Shaping an antibody against a PDZ domain of glutamate receptor-interacting protein 1

The target is a PDZ domain from rat glutamate receptor-interacting protein 1, a synaptic scaffolding protein. Its sequence is: LVEVAKTPGASLGVALTTSVCCNKQVIVIDKIKSASIADRCGALHVGDHILSIDGTSMEYCTLAEATQFLANTTDQVKLEILPHH

The site spans a helix, which includes target L63, A64, E65 and T67, and neighbouring strands, which carry target V14 to T17 and the charged D30 and K31.

The binder is an antibody Fv that starts as: VH: EVQLVESGGGLVQPGGSLRLSCAASGFTFSRSFMNWVRQAPGKGLEWVGEIQQILGTITTHYAESVKGRFTISRDDSKNSLYLQMNSLKTEDTAVYYCARIVILSMTPDGYTGFLDPWGQGTTVTVSS VL: DIVMTQTPLSLSVTPGQPASISCKSSQSLVDEFDTNLLNWVLQKPGQSPQRLIYEGSKRASGVPDRFSGSGSGTDFTLKISRVEAEDVGVYYCMQSKGLPTFGQGTKLEIK

Co-folded model of the target and the binder:
Amino acid sequence: LVEVAKTPGASLGVALTTSVCCNKQVIVIDKIKSASIADRCGALHVGDHILSIDGTSMEYCTLAEATQFLANTTDQVKLEILPHH
Amino acid sequence: EVQLVESGGGLVQPGGSLRLSCAASGFTFSRSFMNWVRQAPGKGLEWVGEIQQILGTITTHYAESVKGRFTISRDDSKNSLYLQMNSLKTEDTAVYYCARIVILSMTPDGYTGFLDPWGQGTTVTVSS
Amino acid sequence: DIVMTQTPLSLSVTPGQPASISCKSSQSLVDEFDTNLLNWVLQKPGQSPQRLIYEGSKRASGVPDRFSGSGSGTDFTLKISRVEAEDVGVYYCMQSKGLPTFGQGTKLEIK
């Protein structure tokens, strides 16, 4: 579990993509913008699986829905992460 | 098999109206972003517009050349995409393709992706 | 509107020889993640368009490795290392940084 503080309305600086794991679509961090909140926090890396956003499971979410959930966060976001290693 | 089949093309006079349909199969249409692209005779491809649906919210965007005259809509219960074309001009003469947007990477500001599949196209001729 | 300019507009190639198509944009196509928002599509004679290259250089599934994309920013190139008869058609570049726009197309023929 990773908690990240952010300014309301500010982007974490991540792009999301999908991958397949065990015949299921999973949401994955595709890119991290240099010097962004996500980059500076040090707990998020390209390839990490996002299992939940603020308690909402990403199972059965489309990429667009996951992106919207991440965009709807305000001053803090809680992410359940499966590291890429 | 993923398929898109356009229909509704025909001959229409300038100022007239026409409604195109695109029947989708082989994928979850209700969760997909869709496009219309056209190709005038002997010319290249021109993007017409798109329709997105995210968590129940529908968003559309249009090329400047058709804004205010064309309307994209969808009926998820029928797996169908529509293009309502009003106030048609001779320069709207083209083959019209529908295409699914495959999203590869996304942020709140936009996405990367490509169009796949494309339908076979339906021909619209605007002539007096 | 981002203007996409392709050169040449027509190309006639002996089978087995290389081909190269240039695409230039009026604005940089690089996003905030250093990704080039540039696609290549092919329209074979009598067919609807099909995908080839995305993000400037990545081949779509099923595309032969003789196709390659390169470039960044405003200048992009599609190369075919050894042209085959099945490669005939019109090649378009398309940007997706703004509202999508296409280049004029490059017609590839076998001579």

Binder residues are marked heavy or light and numbered sequentially along each chain. Every structure and every effect on binding described here comes from computation, and none has been measured. Each round edits the incumbent, the best design so far, and is compared with it.

Round 1 tries heavy D109N, and predicted binding is essentially unchanged. Neither the aspartate nor its uncharged counterpart makes lasting contact with the target from this CDR-H3 position. The starting design remains the incumbent.

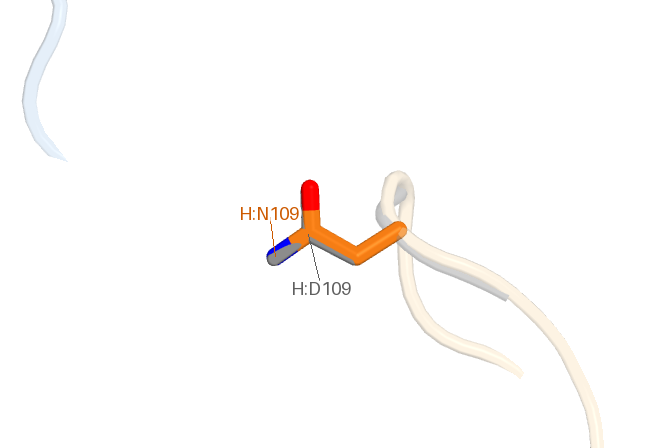
Heavy D109N, with the old side chain in gray and the new in orange; target residues, blue in the close-ups, are too distant to appear here. Each close-up shows one of several predicted models, with close polar atoms joined by dashes; a bond that most other predictions lack is treated as absent in the text.

Round 2, heavy R31H + heavy M106F, gives a predicted loss. In CDR-H1, histidine still rests against target T62 but gives up arginine's salt bridge to target E65 and hydrogen bond to the target Y60 backbone. In CDR-H3, phenylalanine preserves methionine's contacts and adds a backbone hydrogen bond to target T67. The missing polar links are a plausible cause, though the ring's bulk may contribute.

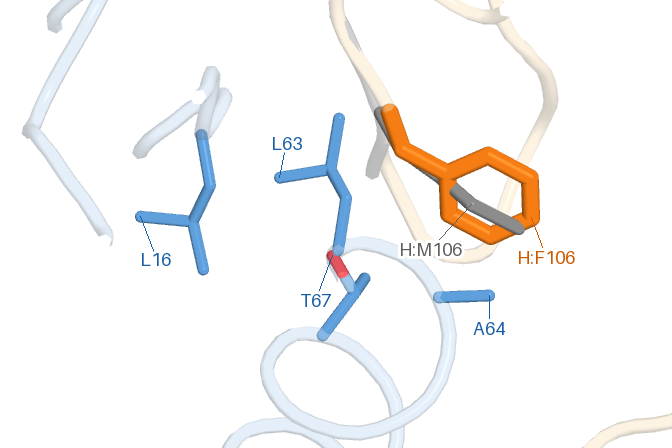
Heavy M106F beside target L16, L63, A64 and T67.

In round 3, heavy L55D + heavy M106L brings a large predicted loss. Heavy L55, in CDR-H2, originally lies against target E65, Q68 and F69, so an aspartate there might be repelled by the glutamate. However, the edited antibody cannot be placed reliably on the target, leaving its contacts and each edit's share unknown.

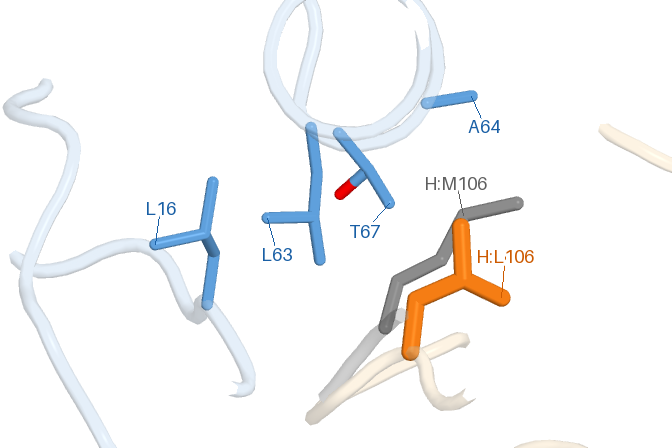
Heavy M106L with target L16, L63, A64 and T67.

Round 4 makes heavy P108E, for a predicted gain. This CDR-H3 proline sits against target T67 and A71, whereas glutamate contacts target A71 and the loop residue S11. A longer, flexible side chain may span the gap between helix and loop better. The edit is carried forward.

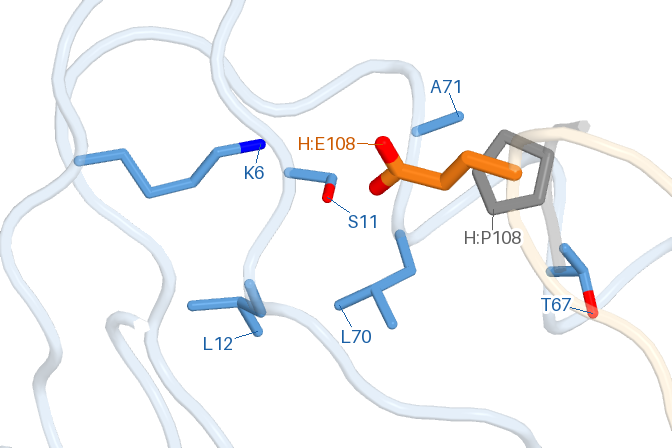
Heavy P108E among target S11, T67, A71 and their neighbours.

Heavy S105I + heavy E108W, in round 5, produces a predicted loss. The CDR-H3 serine hydrogen-bonds to target D30, while isoleucine, lacking a hydroxyl, only grazes its surroundings. Tryptophan retains contact with target S11 and A71 and reaches G9. Elsewhere, light K58 comes near the similarly charged target K31. The lost bond and this repulsion may outweigh the added packing, but the edits are not separated.

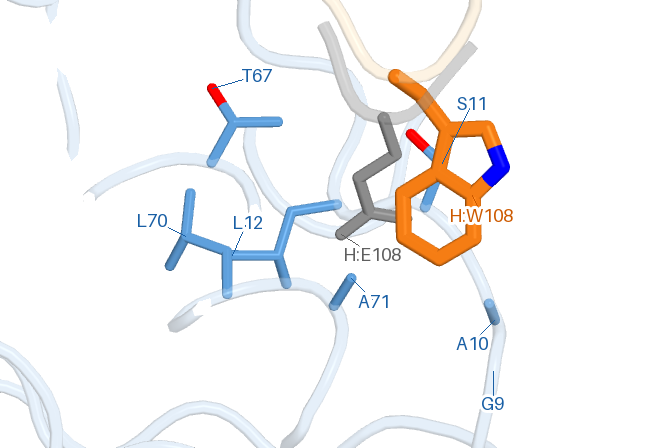
Heavy E108W near target residues including G9, S11 and A71.

Round 6 introduces heavy I103L and yields a predicted gain. Isoleucine at this CDR-H3 position packs against target L63, whereas leucine only brushes target L63 and A64, so the contacts do not explain the improvement. Moving the side-chain branch away from the backbone might let the loop settle more comfortably. The incumbent now carries heavy I103L + heavy P108E.

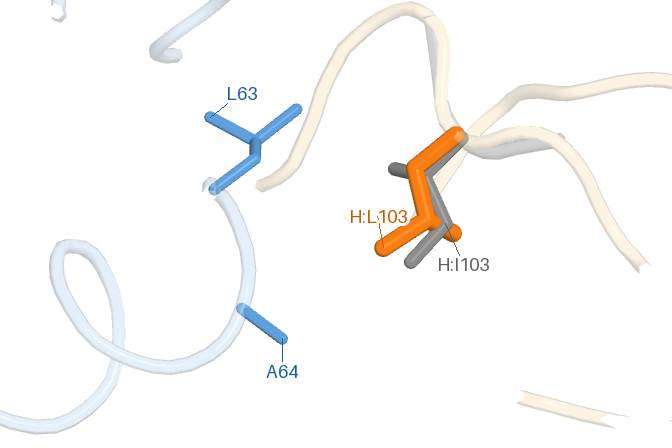
Heavy I103L next to target L63 and A64.

With heavy S105L, round 7 shows a predicted loss. In this incumbent, serine hydrogen-bonds to target D30 and the target L16 backbone. Leucine replaces those bonds with packing against target A15 and D30, and light K58 again approaches target K31. This polar spot appears to suit a small hydroxyl better than a hydrocarbon.

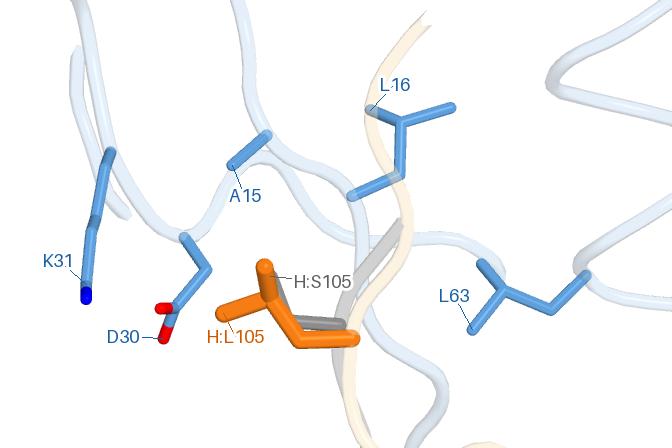
Heavy S105L with target A15, L16, D30, K31 and L63.

Round 8 combines heavy M106Q + light T35E, and the predicted loss is large. Glutamine keeps methionine's contacts but puts a polar amide against target L63, A64 and T67. In CDR-L1, glutamate still touches target K31, yet loses threonine's hydrogen bond to it and forms no salt bridge. Either change could be costly.

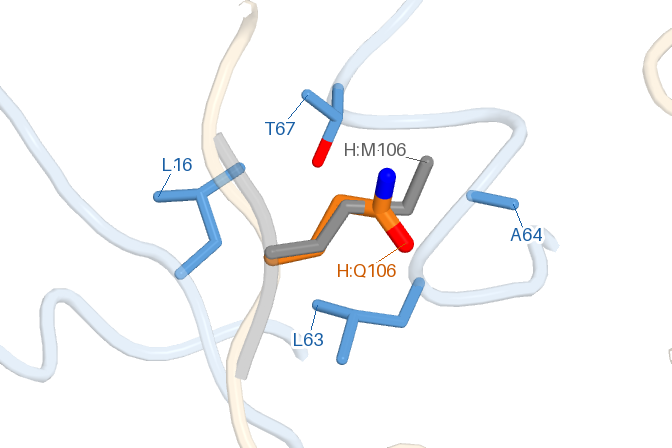
Heavy M106Q alongside target L16, L63, A64 and T67.

Heavy F33V, in round 9, leads to a large predicted loss. The CDR-H1 phenylalanine leans on target A64, a contact the shorter valine does not sustain. The salt bridges from heavy R31 to target E65 and from light E32 to target K33 also disappear, and heavy L55 shifts its contacts. The ring may therefore help position the wider interface.

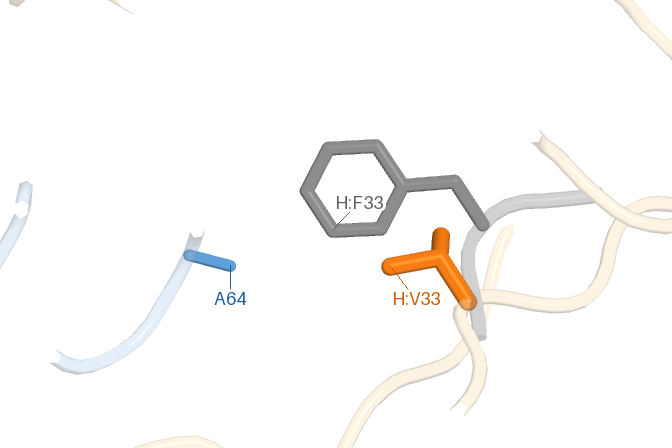
Heavy F33V near target A64.

Round 10 tests heavy T57I, with no appreciable predicted change. Neither side chain engages the target steadily from this CDR-H2 position, which probably explains why exchanging a polar group for a nonpolar one matters little. The incumbent stays.

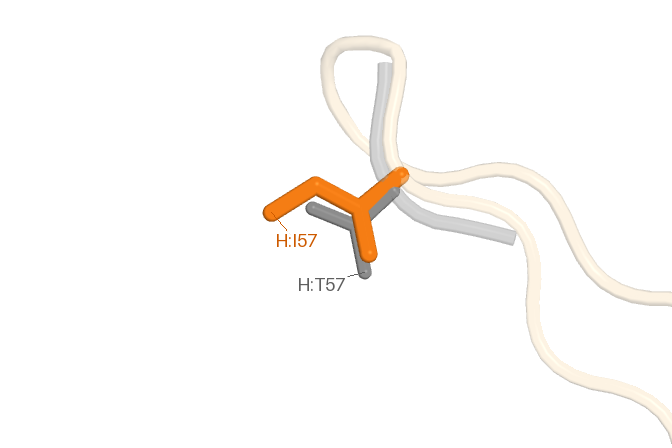
Heavy T57I, with no target residue near enough to be shown.

In round 11, light E55D leaves predicted binding about level. The CDR-L2 glutamate forms a salt bridge with target K31, which the shorter aspartate loses. That bridge seems to contribute little, as can happen when water competes for both charges. The edit is not kept.

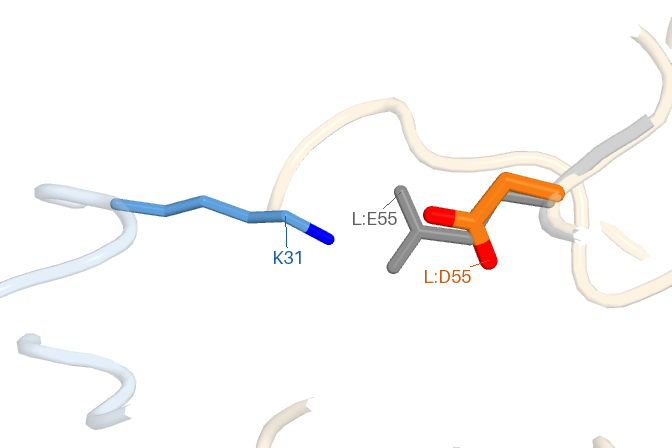
Light E55D and target K31.

Round 12, heavy R31G + heavy L55N, results in a predicted loss. Glycine abandons arginine's contacts with target Y60, T62 and E65. Asparagine merely skims target E65 and Q68, where leucine packs against both and against target F69. Each edit thins the contact with the helix, so neither can be singled out.

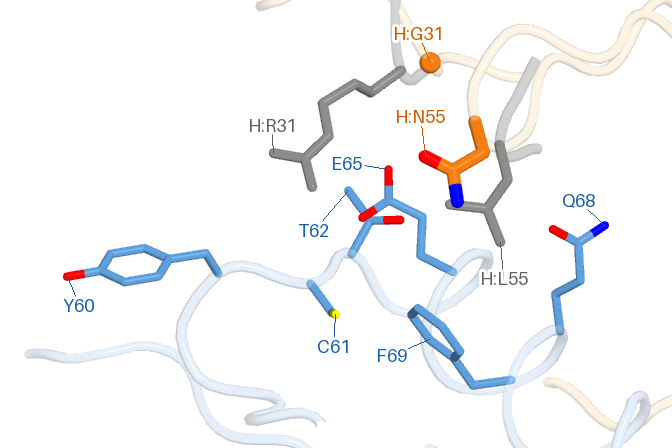
Heavy R31G + heavy L55N with target Y60, T62, E65, Q68 and F69.

Heavy T107G is predicted to be roughly neutral in round 13. The CDR-H3 threonine rests on target A15, while glycine makes only glancing contact with target V14, A15 and T67. Threonine's packing thus looks dispensable, but the incumbent is retained.

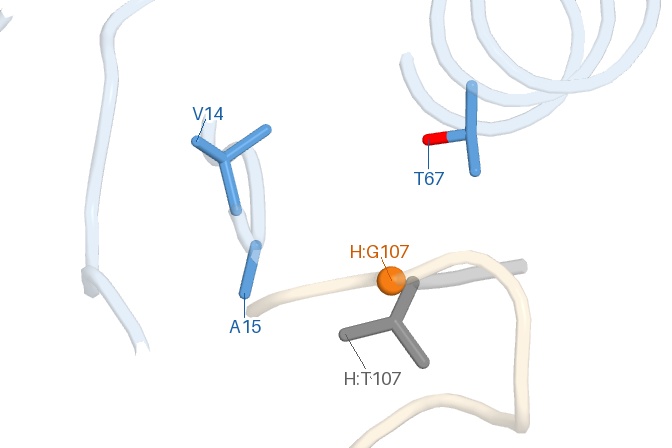
Heavy T107G beside target V14, A15 and T67.

Round 14 makes light F33W, with little predicted difference. This CDR-L1 phenylalanine covers target G13 to A15 and K31 to K33, and tryptophan covers the same patch apart from target I32. Either aromatic ring appears to serve, and phenylalanine stays.

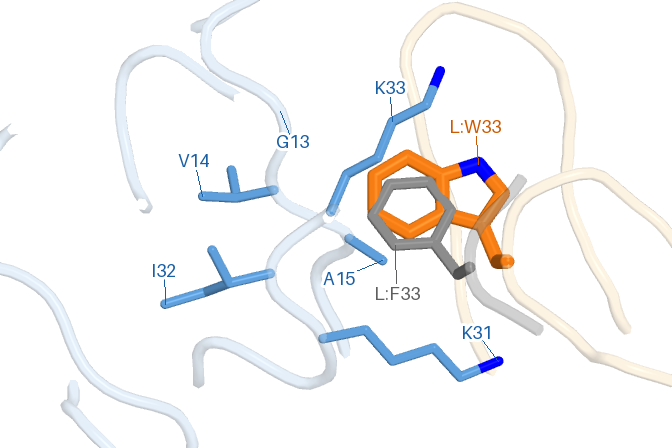
Light F33W with target G13, V14, A15, K31, I32 and K33.

For heavy M106Y, round 15 returns a large predicted loss. Like methionine, tyrosine pairs its backbone with that of target L16 and lies against target L63, A64 and T67. It even adds a backbone hydrogen bond to target T67, so the contacts alone do not account for the loss. Designs with phenylalanine, leucine or glutamine here also lose, albeit alongside other edits. The spot may need a side chain that is at once nonpolar, unbranched and flexible.

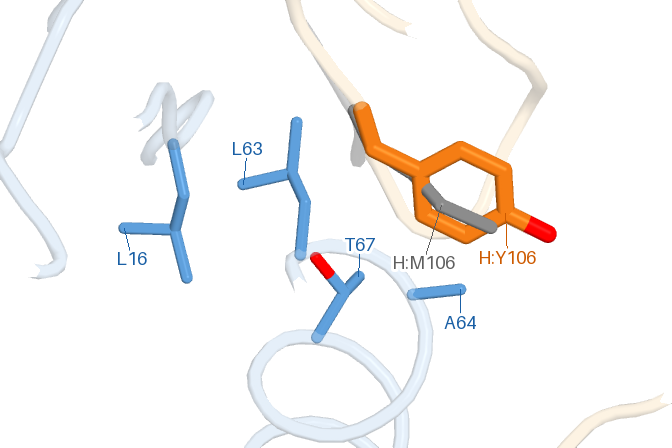
Heavy M106Y among target L16, L63, A64 and T67.

Round 16 tries heavy F33P, at a large predicted loss. As with valine, the contact with target A64 goes, and so does the salt bridge between heavy R31 and target E65. Proline also restricts the backbone, but the missing ring is the simpler explanation for both variants.

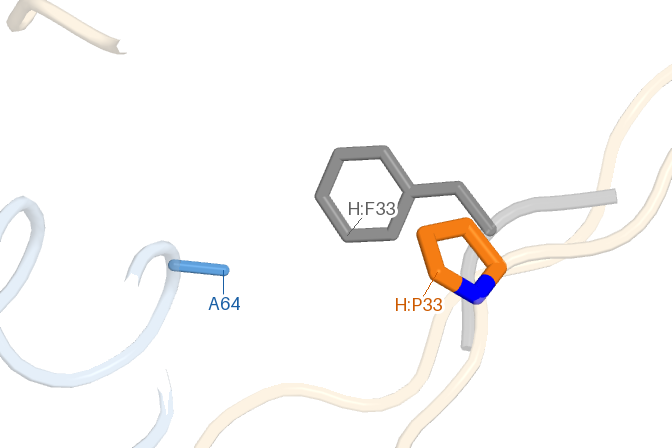
Heavy F33P near target A64.

In round 17, heavy S105H + heavy E108L gives a large predicted loss. Histidine keeps a hydrogen bond to target D30 and presses against target A15 and K31, but lacks serine's bond to the target L16 backbone. Leucine holds target A71 and lets go of S11. Crowding at the strand and the lost loop contact may both matter.

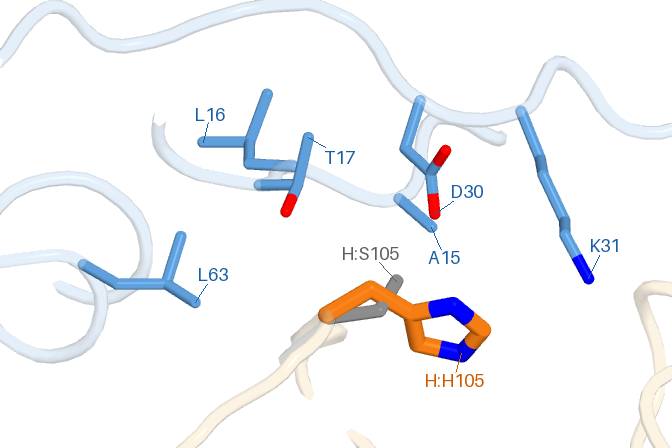
Heavy S105H with target A15, L16, T17, D30, K31 and L63.

Round 18 pairs heavy T107S + heavy D109N, for a predicted gain. Serine touches target A15 just as threonine does, and heavy position 109 remains without steady target contact, so the contacts offer no explanation. Heavy D109N alone is neutral in the starting design, but heavy T107S is never tried alone, and the gain can be assigned only to the pair. Both edits are kept.

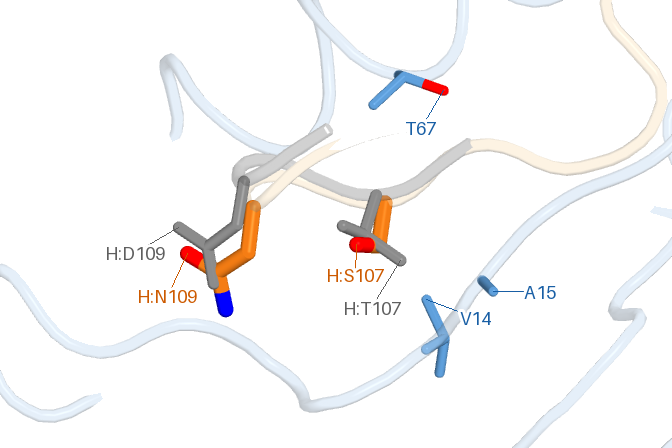
Heavy T107S + heavy D109N with target V14, A15 and T67.

The best design carries heavy I103L + heavy T107S + heavy P108E + heavy D109N, all in CDR-H3, and shows a large predicted gain over the start. Its sequence is: VH: EVQLVESGGGLVQPGGSLRLSCAASGFTFSRSFMNWVRQAPGKGLEWVGEIQQILGTITTHYAESVKGRFTISRDDSKNSLYLQMNSLKTEDTAVYYCARIVLLSMSENGYTGFLDPWGQGTTVTVSS VL: DIVMTQTPLSLSVTPGQPASISCKSSQSLVDEFDTNLLNWVLQKPGQSPQRLIYEGSKRASGVPDRFSGSGSGTDFTLKISRVEAEDVGVYYCMQSKGLPTFGQGTKLEIK

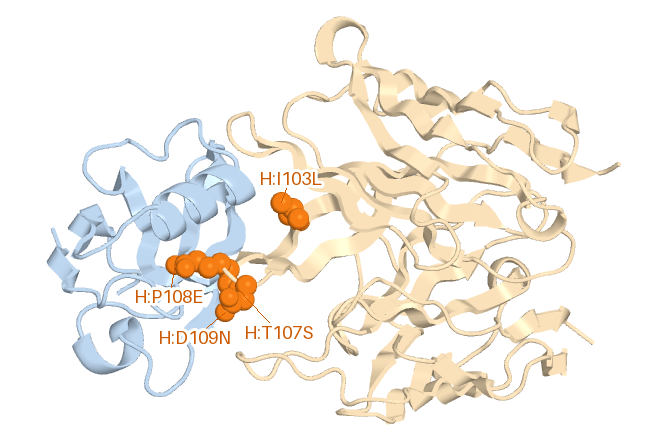
The whole final complex, with the target in pale blue, the binder in pale orange and the side chains that differ from the start as orange spheres.

The predictions favor a binder whose CDR-H3 runs along the target strand, with backbone hydrogen bonds from heavy L104 to target T17 and from heavy M106 to target L16. They prefer a small hydroxyl at heavy 105, facing target D30, and methionine at heavy 106, against the helix. Around this core, they favor leucine at heavy 103, glutamate at heavy 108 reaching target S11, and serine at heavy 107 together with asparagine at heavy 109.

On the helix side, the models favor the aromatic heavy F33 and, on the weaker evidence of paired edits, the positive heavy R31 and nonpolar heavy L55. On the strand side, light 33 supplies broad aromatic contact as either phenylalanine or tryptophan, while light 55 and heavy 57 tolerate the changes tried. The predictions argue against bulk at heavy 105, rings and probably branched or polar side chains at heavy 106, a smaller residue at heavy 33, and stripping away the contacts around target E65.